How does a nanobody grip a surface that is part exposed strand and part polar helix? Backbone groups need hydrogen-bond partners, greasy side chains need cover, and charges lose their water when buried. This is the problem posed by an N-acetylglutamate synthase-like GNAT family acetyltransferase from Paenibacillus, possibly one domain of it.

Target: MKDFQVELWLREARMEDSVLVTKLIRESFQAQAQQLGLTEAEYPHYVAFEREKDSRERIIDTTVVVLYHLSNVPIGTIGYYAEGNNGIIERLAILPAYRGRSYGKELLQSAENDLFAVHDCQTVSISIAACFEKLQRYYESMKYVAIEKKKYPSLPFEVLHMQKTLDSWRRFYE

Starting nanobody: QVQLQESGGGLVQPGGSLRLSCAASGTKSNFFTMGWYRQAPGKERELVASITISDRTNYAESVEGRFTISRDNVKNTLYLQMNSLKPEDTAMYYCRDFFRDSWGQGTQVTVSS

The predicted pose of the binder on its target:
């Protein structure tokens, strides 16, 4: 009898996964909320405070993927969708105990491949809090380029918008 | 829906080699986490090898060092190179796409003197 298990695998989320997706996001973004000084009472729509109904809506309206580690342990999630020729990636989340750059890359590459190769996007965009310099460098290492910083009335921090082009992605695909 | 088709199975002597292929079709296909499974007569289907989208590989202990999983994203084809084949490798071999939960039809490998 073999004990071998697939180390990492991905599955598209279904409606029955909404509670799991909510948990993954809330736990993964807790440290960011603390660093930004955010509470759910003041900023209920910030990603760290996602509710199950929000996860259900995203599963219906967009693509949500769950990353599993050995013996079917869920450890992360990502969401994405296409708007015309631009893909939007959001809520890339890895549980704190499983952080290391490799696992997040699995989720990010799955979304990019689907958006660039299947949805024929020309660009893919992400957004982060501009003050998170380490996170910015992570996305730069994945060939995202900072496009603009913007303040939104609903948020107490600047948002950095970053983008990856089809040409940048194609070098790894080919 | 992605469709998977295995090929490359056959009869081979112990110590021989075979290369299995799994072609994906249906739309513009991108491989996600993929695996090769096998099922010997009277046994349950077992995972043999897997490869993630970022090319992390894993192998069952019984085949490590002898089998190599790989893929060609341009051709949308998954491979299993099987070297130093043994009679206990005799089985029907299937490819699986974990993301789409899709299986191929299988290809028979028979290792017999």
């Amino acid at each position: 009898m073999k004990d071998f298990q697939v180390e990492l695998w991905l599955r598209e989320a279904r409606m029955e996964d909404s509670v799991l997706v909510t948990k993954l996001i809330r736990e993964s973004f807790q440290a960011q909320a603390q660093q930004l000084g955010l509470t759910e009472a003041e900023y209920p729509h910030y990603v760290a405070f996602e509710r199950e109904k929000d996860s259900r809506e995203r599963i219906i309206d967009t693509t949500v993927v769950v990353l599993y580690h050995l013996s079917n342990v869920p450890i992360g999630t990502i969401g994405y969708y296409a708007e015309g020729n631009n893909g939007i990636i959001e809520r890339l989340a890895i549980l704190p105990a499983y952080r290391g750059r490799s696992y997040g890359k699995e989720l990010l590459q799955s979304a990019e491949n689907d958006l660039f190769a299947v949805h024929d996007c020309q660009t893919v965009s992400i957004s982060i809090a501009a003050c998170f310099e380490k996170l910015q460098r992570y996305y730069e290492s994945m060939k995202y380029v900072a496009i603009e910083k913007k303040k939104y009335p609903s948020l107490p921090f600047e948002v950095l918008h970053m983008q990856k082009t089809l040409d940048s992605w194609r070098r790894f695909y080919e | 829906q992605v469709q998977l088709q295995e090929s490359g199975g056959g009869l081979v002597q112990p110590g021989g080699s075979l290369r299995l292929s799994c072609a994906a079709s249906g739309t513009k296909s991108n491989f996600f986490t993929m695996g090769w499974y096998r099922q010997a007569p009277g046994k349950e289907r077992e995972l043999v090898a897997s490869i993630t989208i970022s090319d992390r590989t894993n192998y069952a202990e019984s085949v490590e060092g002898r089998f190599t999983i790989s893929r060609d994203n341009v051709k949308n084809t998954l491979y299993l190179q099987m070297n130093s084949l043994k009679p206990e490798d005799t089985a029907m071999y299937y490819c699986r796409d974990f993301f789409r939960d899709s299986w191929g039809q299988g290809t028979q490998v028979t290792v017999s003197s």

All structures and binding effects here are computational estimates, still to be tested by experiment. Residues are numbered sequentially along each chain, not by an antibody scheme. Every swap is in the nanobody and is judged against the current lead, initially the starting design.

## Variant 1: position 56

What does p.Arg56Leu do in CDR2?

Prediction: The swap is neutral. Arginine forms a salt bridge with target Glu7 and lies against Leu8 and Tyr103, whereas leucine finds no lasting partner. The pose shifts and binder Phe31 reaches target Asn113 and Ala117, perhaps compensating. Arg56 stays.

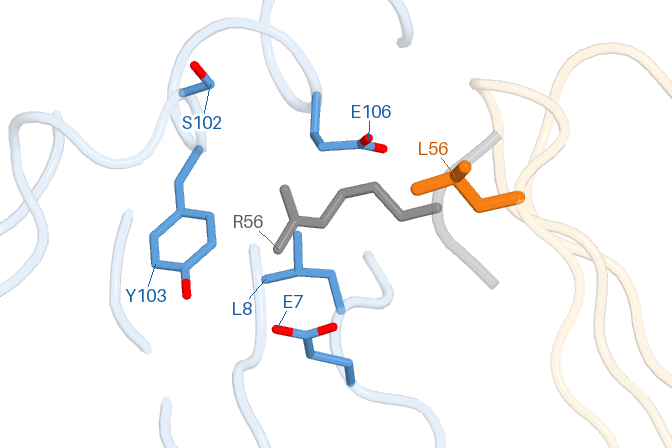
p.Arg56Leu near target Glu7, Leu8 and Tyr103, with the old side chain gray, the new one orange and target residues blue. These views use one predicted model apiece and draw its polar contacts as dashes; a bond that most other predictions lack is treated as absent in the text.

## Variant 2: position 33

How does p.Thr33Ser, removing a CDR1 methyl group, affect binding?

Prediction: Computed binding goes up. Threonine hydrogen-bonds to the target's Leu8 backbone and touches Trp9; serine instead bonds to the Leu10 backbone and nestles against that residue. Binder Phe99 gains backbone pairing with target Glu12. The smaller side chain may let the strand settle differently. This becomes the current lead.

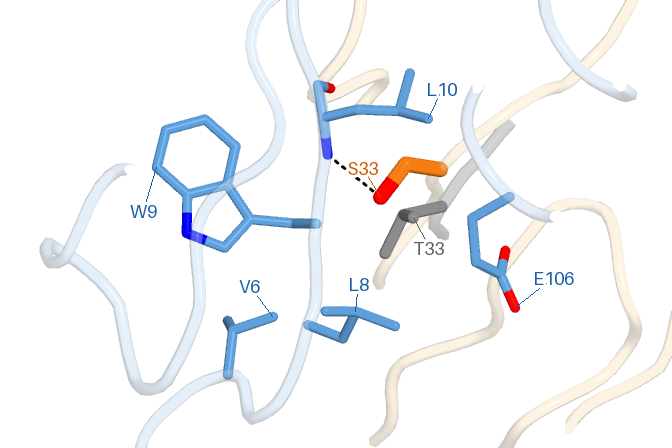
p.Thr33Ser with target Leu8, Trp9 and Leu10.

## Variant 3: position 98

What follows from p.Phe98Gln in CDR3?

Prediction: The variant is expected to be a weaker binder. The ring covers target Val6 and Trp9, which polar glutamine only grazes, and binder Ser33 loses its bond to target Leu10. In this setting the ring seems to steady the strand contacts, and it stays.

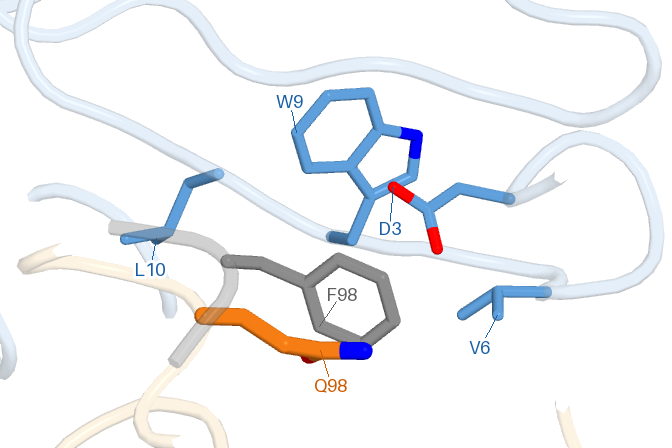
p.Phe98Gln with target Val6, Trp9 and Leu10.

## Variant 4: position 59

Does p.Tyr59Trp in CDR2 make a difference?

Prediction: Computed binding is essentially unchanged. Tyrosine only brushes target Phe4 and the larger tryptophan holds nothing consistently, suggesting a peripheral position. The swap is not kept.

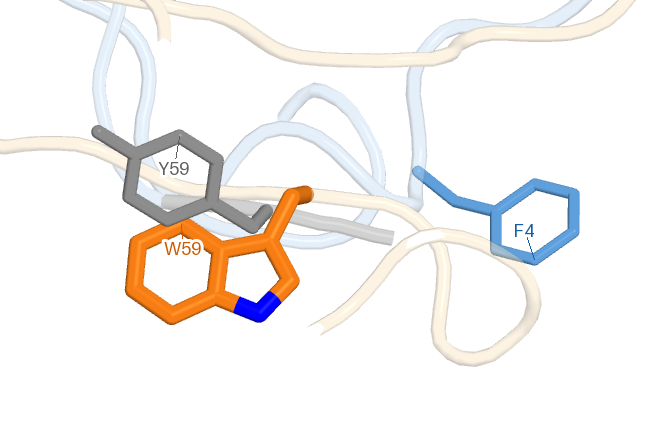
p.Tyr59Trp with target Phe4.

## Variant 5: positions 28, 29 and 98

How does p.Lys28Tyr+p.Ser29Arg+p.Phe98Glu fare?

Prediction: The modelled interface deteriorates sharply. In CDR1, Tyr28 gives up lysine's salt bridge to target Asp120, though Arg29 takes it over. Glu98 loses contact with target Val6 and Trp9, and Ser33's backbone link disappears. A charge may suit that hydrophobic patch badly, but no swap is isolated. All are dropped.

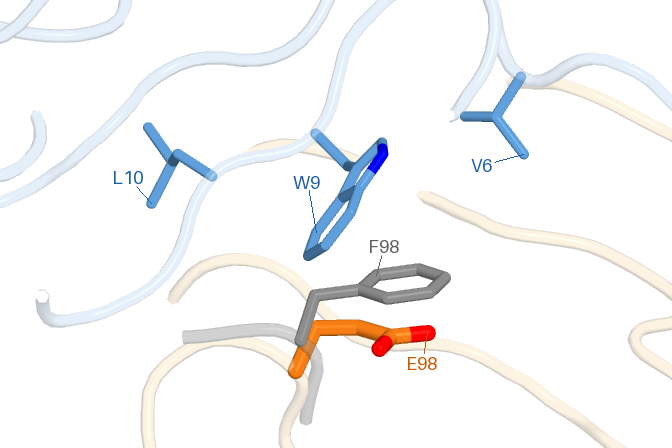
p.Phe98Glu with target Val6, Trp9 and Leu10.

## Variant 6: position 99

What happens with p.Phe99Ala in CDR3?

Prediction: The swap is deleterious. Phenylalanine rests on target Leu10, Arg11, Glu12 and Val65 while pairing its backbone with Leu10 and Glu12. Alanine loses the pairing as well as most of the packing, so side-chain bulk probably holds the backbone in place. Phe99 remains.

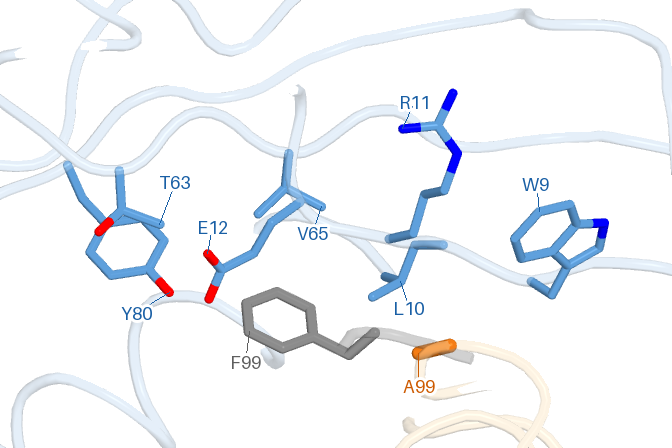
p.Phe99Ala with target Leu10, Arg11, Glu12 and Val65.

## Variant 7: position 56

What is the effect of p.Arg56Pro?

Prediction: This is a far poorer predicted binder, with no reliable placement on the target. In the current lead, arginine reaches target Leu8, Tyr103, Glu106 and the Arg101 backbone. Since leucine was tolerated earlier, proline's backbone constraint is a likelier cause than the missing charge. The swap is discarded.

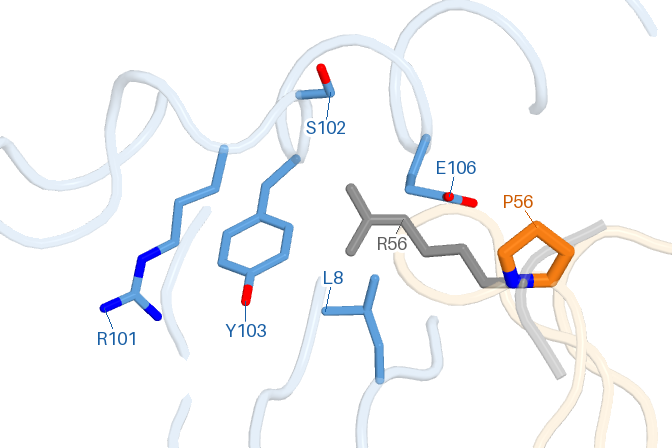
p.Arg56Pro, laid onto the earlier design's pose, with target Leu8, Arg101, Tyr103 and Glu106.

## Variant 8: positions 33, 53 and 98

Where does p.Ser33Thr+p.Ile53Ala+p.Phe98Tyr lead?

Prediction: Computed binding goes down. Thr33 keeps the bond to target Leu10, and Tyr98 still covers Val6 and Trp9. In CDR2, Ala53 trades isoleucine's contacts with target Gln109 and Asn113 for Ser110 and a backbone bond to Glu106, while binder Arg56 switches from Glu106 to Glu7. These exchanges identify no single cause, and the current lead stands.

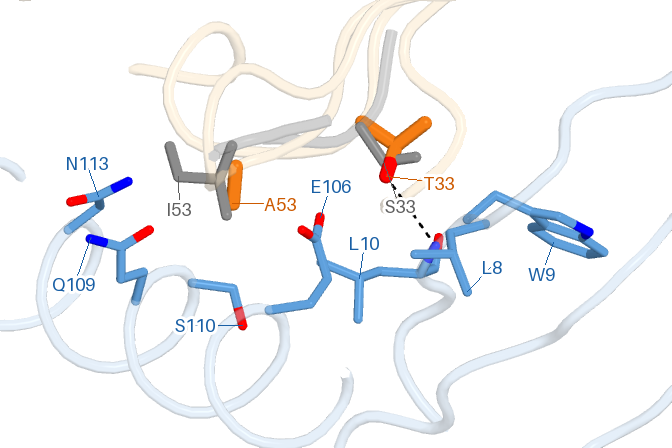
p.Ile53Ala+p.Ser33Thr with target Trp9, Leu10, Glu106, Gln109 and Asn113.

## Variant 9: positions 32, 50 and 52

What comes of p.Phe32Tyr+p.Ser50Arg+p.Thr52Arg?

Prediction: The variant is expected to be a much weaker binder, and no dependable pose emerges. Phe32 had spanned target Leu10, Ser110, Asn113 and Asp114; Thr52 had touched Leu8 and hydrogen-bonded to Glu106; Ser50 had skimmed Val6. Larger side chains may crowd the site, though blame cannot be apportioned. None is retained.

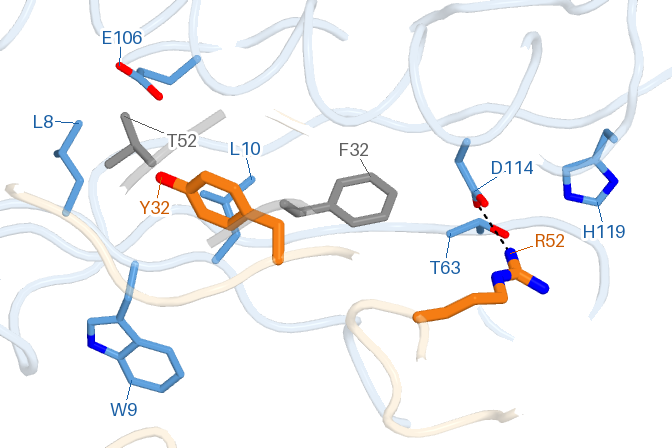
p.Phe32Tyr+p.Thr52Arg with target Leu8, Leu10, Glu106 and Asp114.

## Variant 10: positions 30, 31 and 33

How does CDR1 respond to p.Asn30Lys+p.Phe31Met+p.Ser33Gly?

Prediction: The modelled interface deteriorates. Lys30 leans on target Asn113 and Ala117 but lacks asparagine's hydrogen bond to Asn113. Met31, replacing an unengaged ring, makes only glancing contact. Gly33 has no hydroxyl and lets go of target Leu10, plausibly part of the cost. The current lead is unchanged.

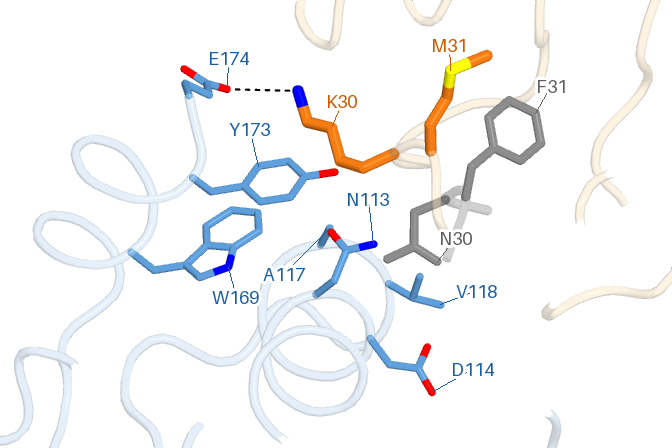
p.Asn30Lys+p.Phe31Met with target Asn113, Ala117 and Tyr173.

## Variant 11: positions 31, 33 and 99

What does p.Phe31Ser+p.Ser33Gln+p.Phe99His bring?

Prediction: The combination is strongly deleterious, leaving the pose uncertain. Phe31 had no stable partner, but Ser33 and Phe99 both held the target strand around Leu10. Longer glutamine and more polar histidine may disturb that grip together. The swaps are set aside.

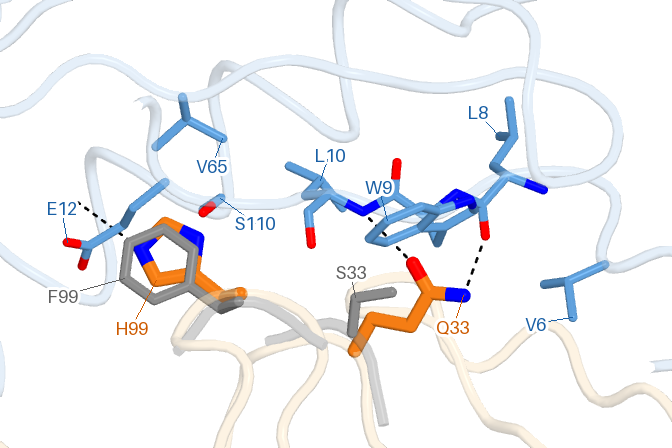
p.Phe99His+p.Ser33Gln with target Leu10, Glu12 and Val65.

## Variant 12: position 53

What does p.Ile53Pro do to the interface?

Prediction: The swap is beneficial. Isoleucine touches target Gln109 and Asn113; proline keeps Gln109 and instead adds Leu10 and Ser110, bridging strand and helix. Binder Ser54 gains a backbone hydrogen bond to target Glu106, so the rigid ring may shape the loop favorably. This is now the current lead.

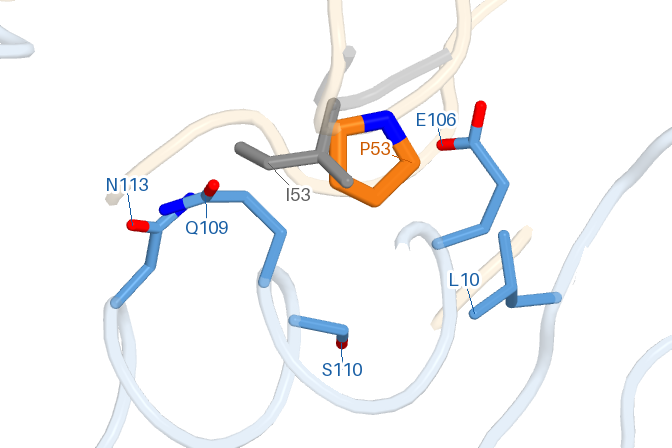
p.Ile53Pro with target Leu10, Glu106, Gln109 and Ser110.

## Variant 13: position 99

How does p.Phe99Leu compare?

Prediction: Computed binding holds level. Leucine preserves the backbone pairing and the contacts with target Arg11, Glu12 and Val65, and also touches Leu10. Read alongside alanine, this suggests that hydrophobic bulk matters more than aromaticity. Phe99 is retained.

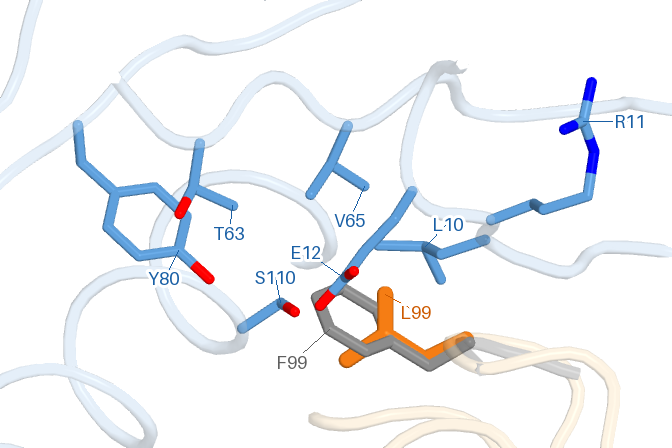
p.Phe99Leu with target Leu10, Arg11, Glu12 and Val65.

## Variant 14: positions 30, 59 and 98

What results from p.Asn30Val+p.Tyr59Ser+p.Phe98Gln?

Prediction: This is a better predicted binder and becomes the current lead. Neither Val30 nor Ser59 holds the target, and their predecessors hardly did. Gln98 keeps target Trp9 but releases Val6. Meanwhile binder Phe31 engages target Asn113, gaining a backbone hydrogen bond. Because p.Phe98Gln alone was deleterious in an earlier lead, context evidently matters, and no single swap earns the credit.

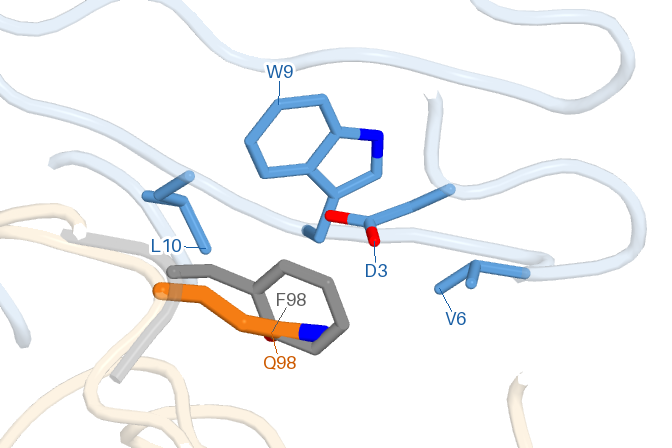
p.Phe98Gln with target Val6 and Trp9.

## Variant 15: positions 31, 53 and 98

What happens under p.Phe31Leu+p.Pro53Ser+p.Gln98Tyr?

Prediction: Computed binding goes down steeply, and the pose moves. Leu31 abandons the ring's contacts with target Asn113, Ala117, Trp169 and Tyr173. Ser53 bonds to target Glu106 through its backbone but loses proline's fit against Leu10, Gln109 and Ser110. Tyr98 regains target Val6, apparently too little to offset these losses. Nothing carries forward.

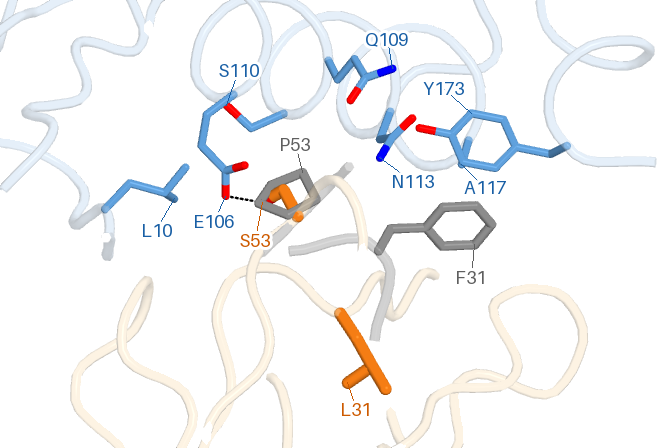
p.Pro53Ser+p.Phe31Leu with target Leu10, Gln109, Asn113 and Tyr173.

## Variant 16: positions 31, 53 and 54

How does p.Phe31Leu+p.Pro53Leu+p.Ser54Gly turn out?

Prediction: The variant is expected to be a far weaker binder, without a trustworthy pose. It replaces both rings facing the target helices, along with the serine that hydrogen-bonds to target Glu106. Lost packing and a looser CDR2 could both contribute. The current lead stays.

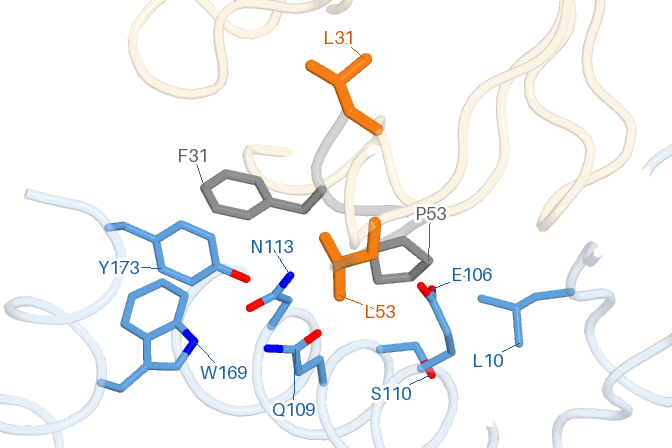
p.Pro53Leu+p.Phe31Leu with target Glu106, Gln109, Asn113 and Trp169.

## The resulting design

Variant 14 is the best overall, carrying p.Asn30Val+p.Thr33Ser+p.Ile53Pro+p.Tyr59Ser+p.Phe98Gln. It is a much better predicted binder than the start, with a confidently modelled interface.

Final nanobody: QVQLQESGGGLVQPGGSLRLSCAASGTKSVFFSMGWYRQAPGKERELVASITPSDRTNSAESVEGRFTISRDNVKNTLYLQMNSLKPEDTAMYYCRDQFRDSWGQGTQVTVSS

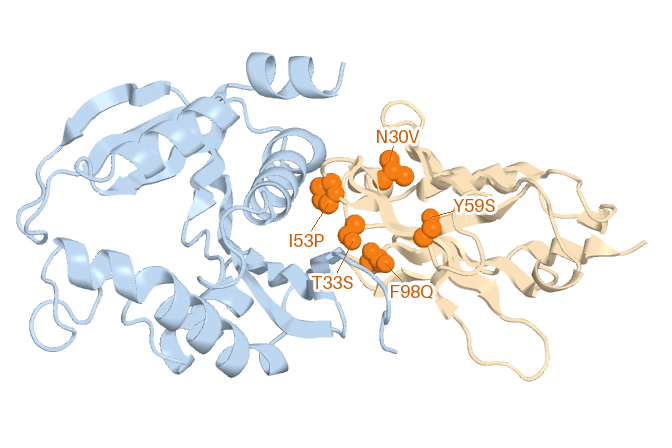
The final complex, target pale blue and binder pale orange, with side chains that differ from the start as orange spheres.

## What this target wants

Along the target strand, the predictions favor a small hydroxyl at binder position 33 to meet the Leu10 backbone, and a bulky hydrophobe, phenylalanine or leucine, at 99 to support pairing with Glu12. Position 98 contacts target Trp9, but its preference depends on context.

Against the helices, they favor proline at binder position 53, with Thr52 and Ser54 hydrogen-bonding to target Glu106. The final model also rests binder Phe31 and Phe32 around target Asn113, although neither is tested alone. Binder Arg56, Arg96 and Arg100 pair with target Glu7, Asp3 and Asp114, respectively; the charge at 56 appears dispensable.

The predictions argue against alanine at binder position 99 and proline at 56. More tentatively, since the evidence comes from combined swaps, they disfavor glutamate at 98, arginines at 50 and 52, and replacing Phe31 and Pro53 together.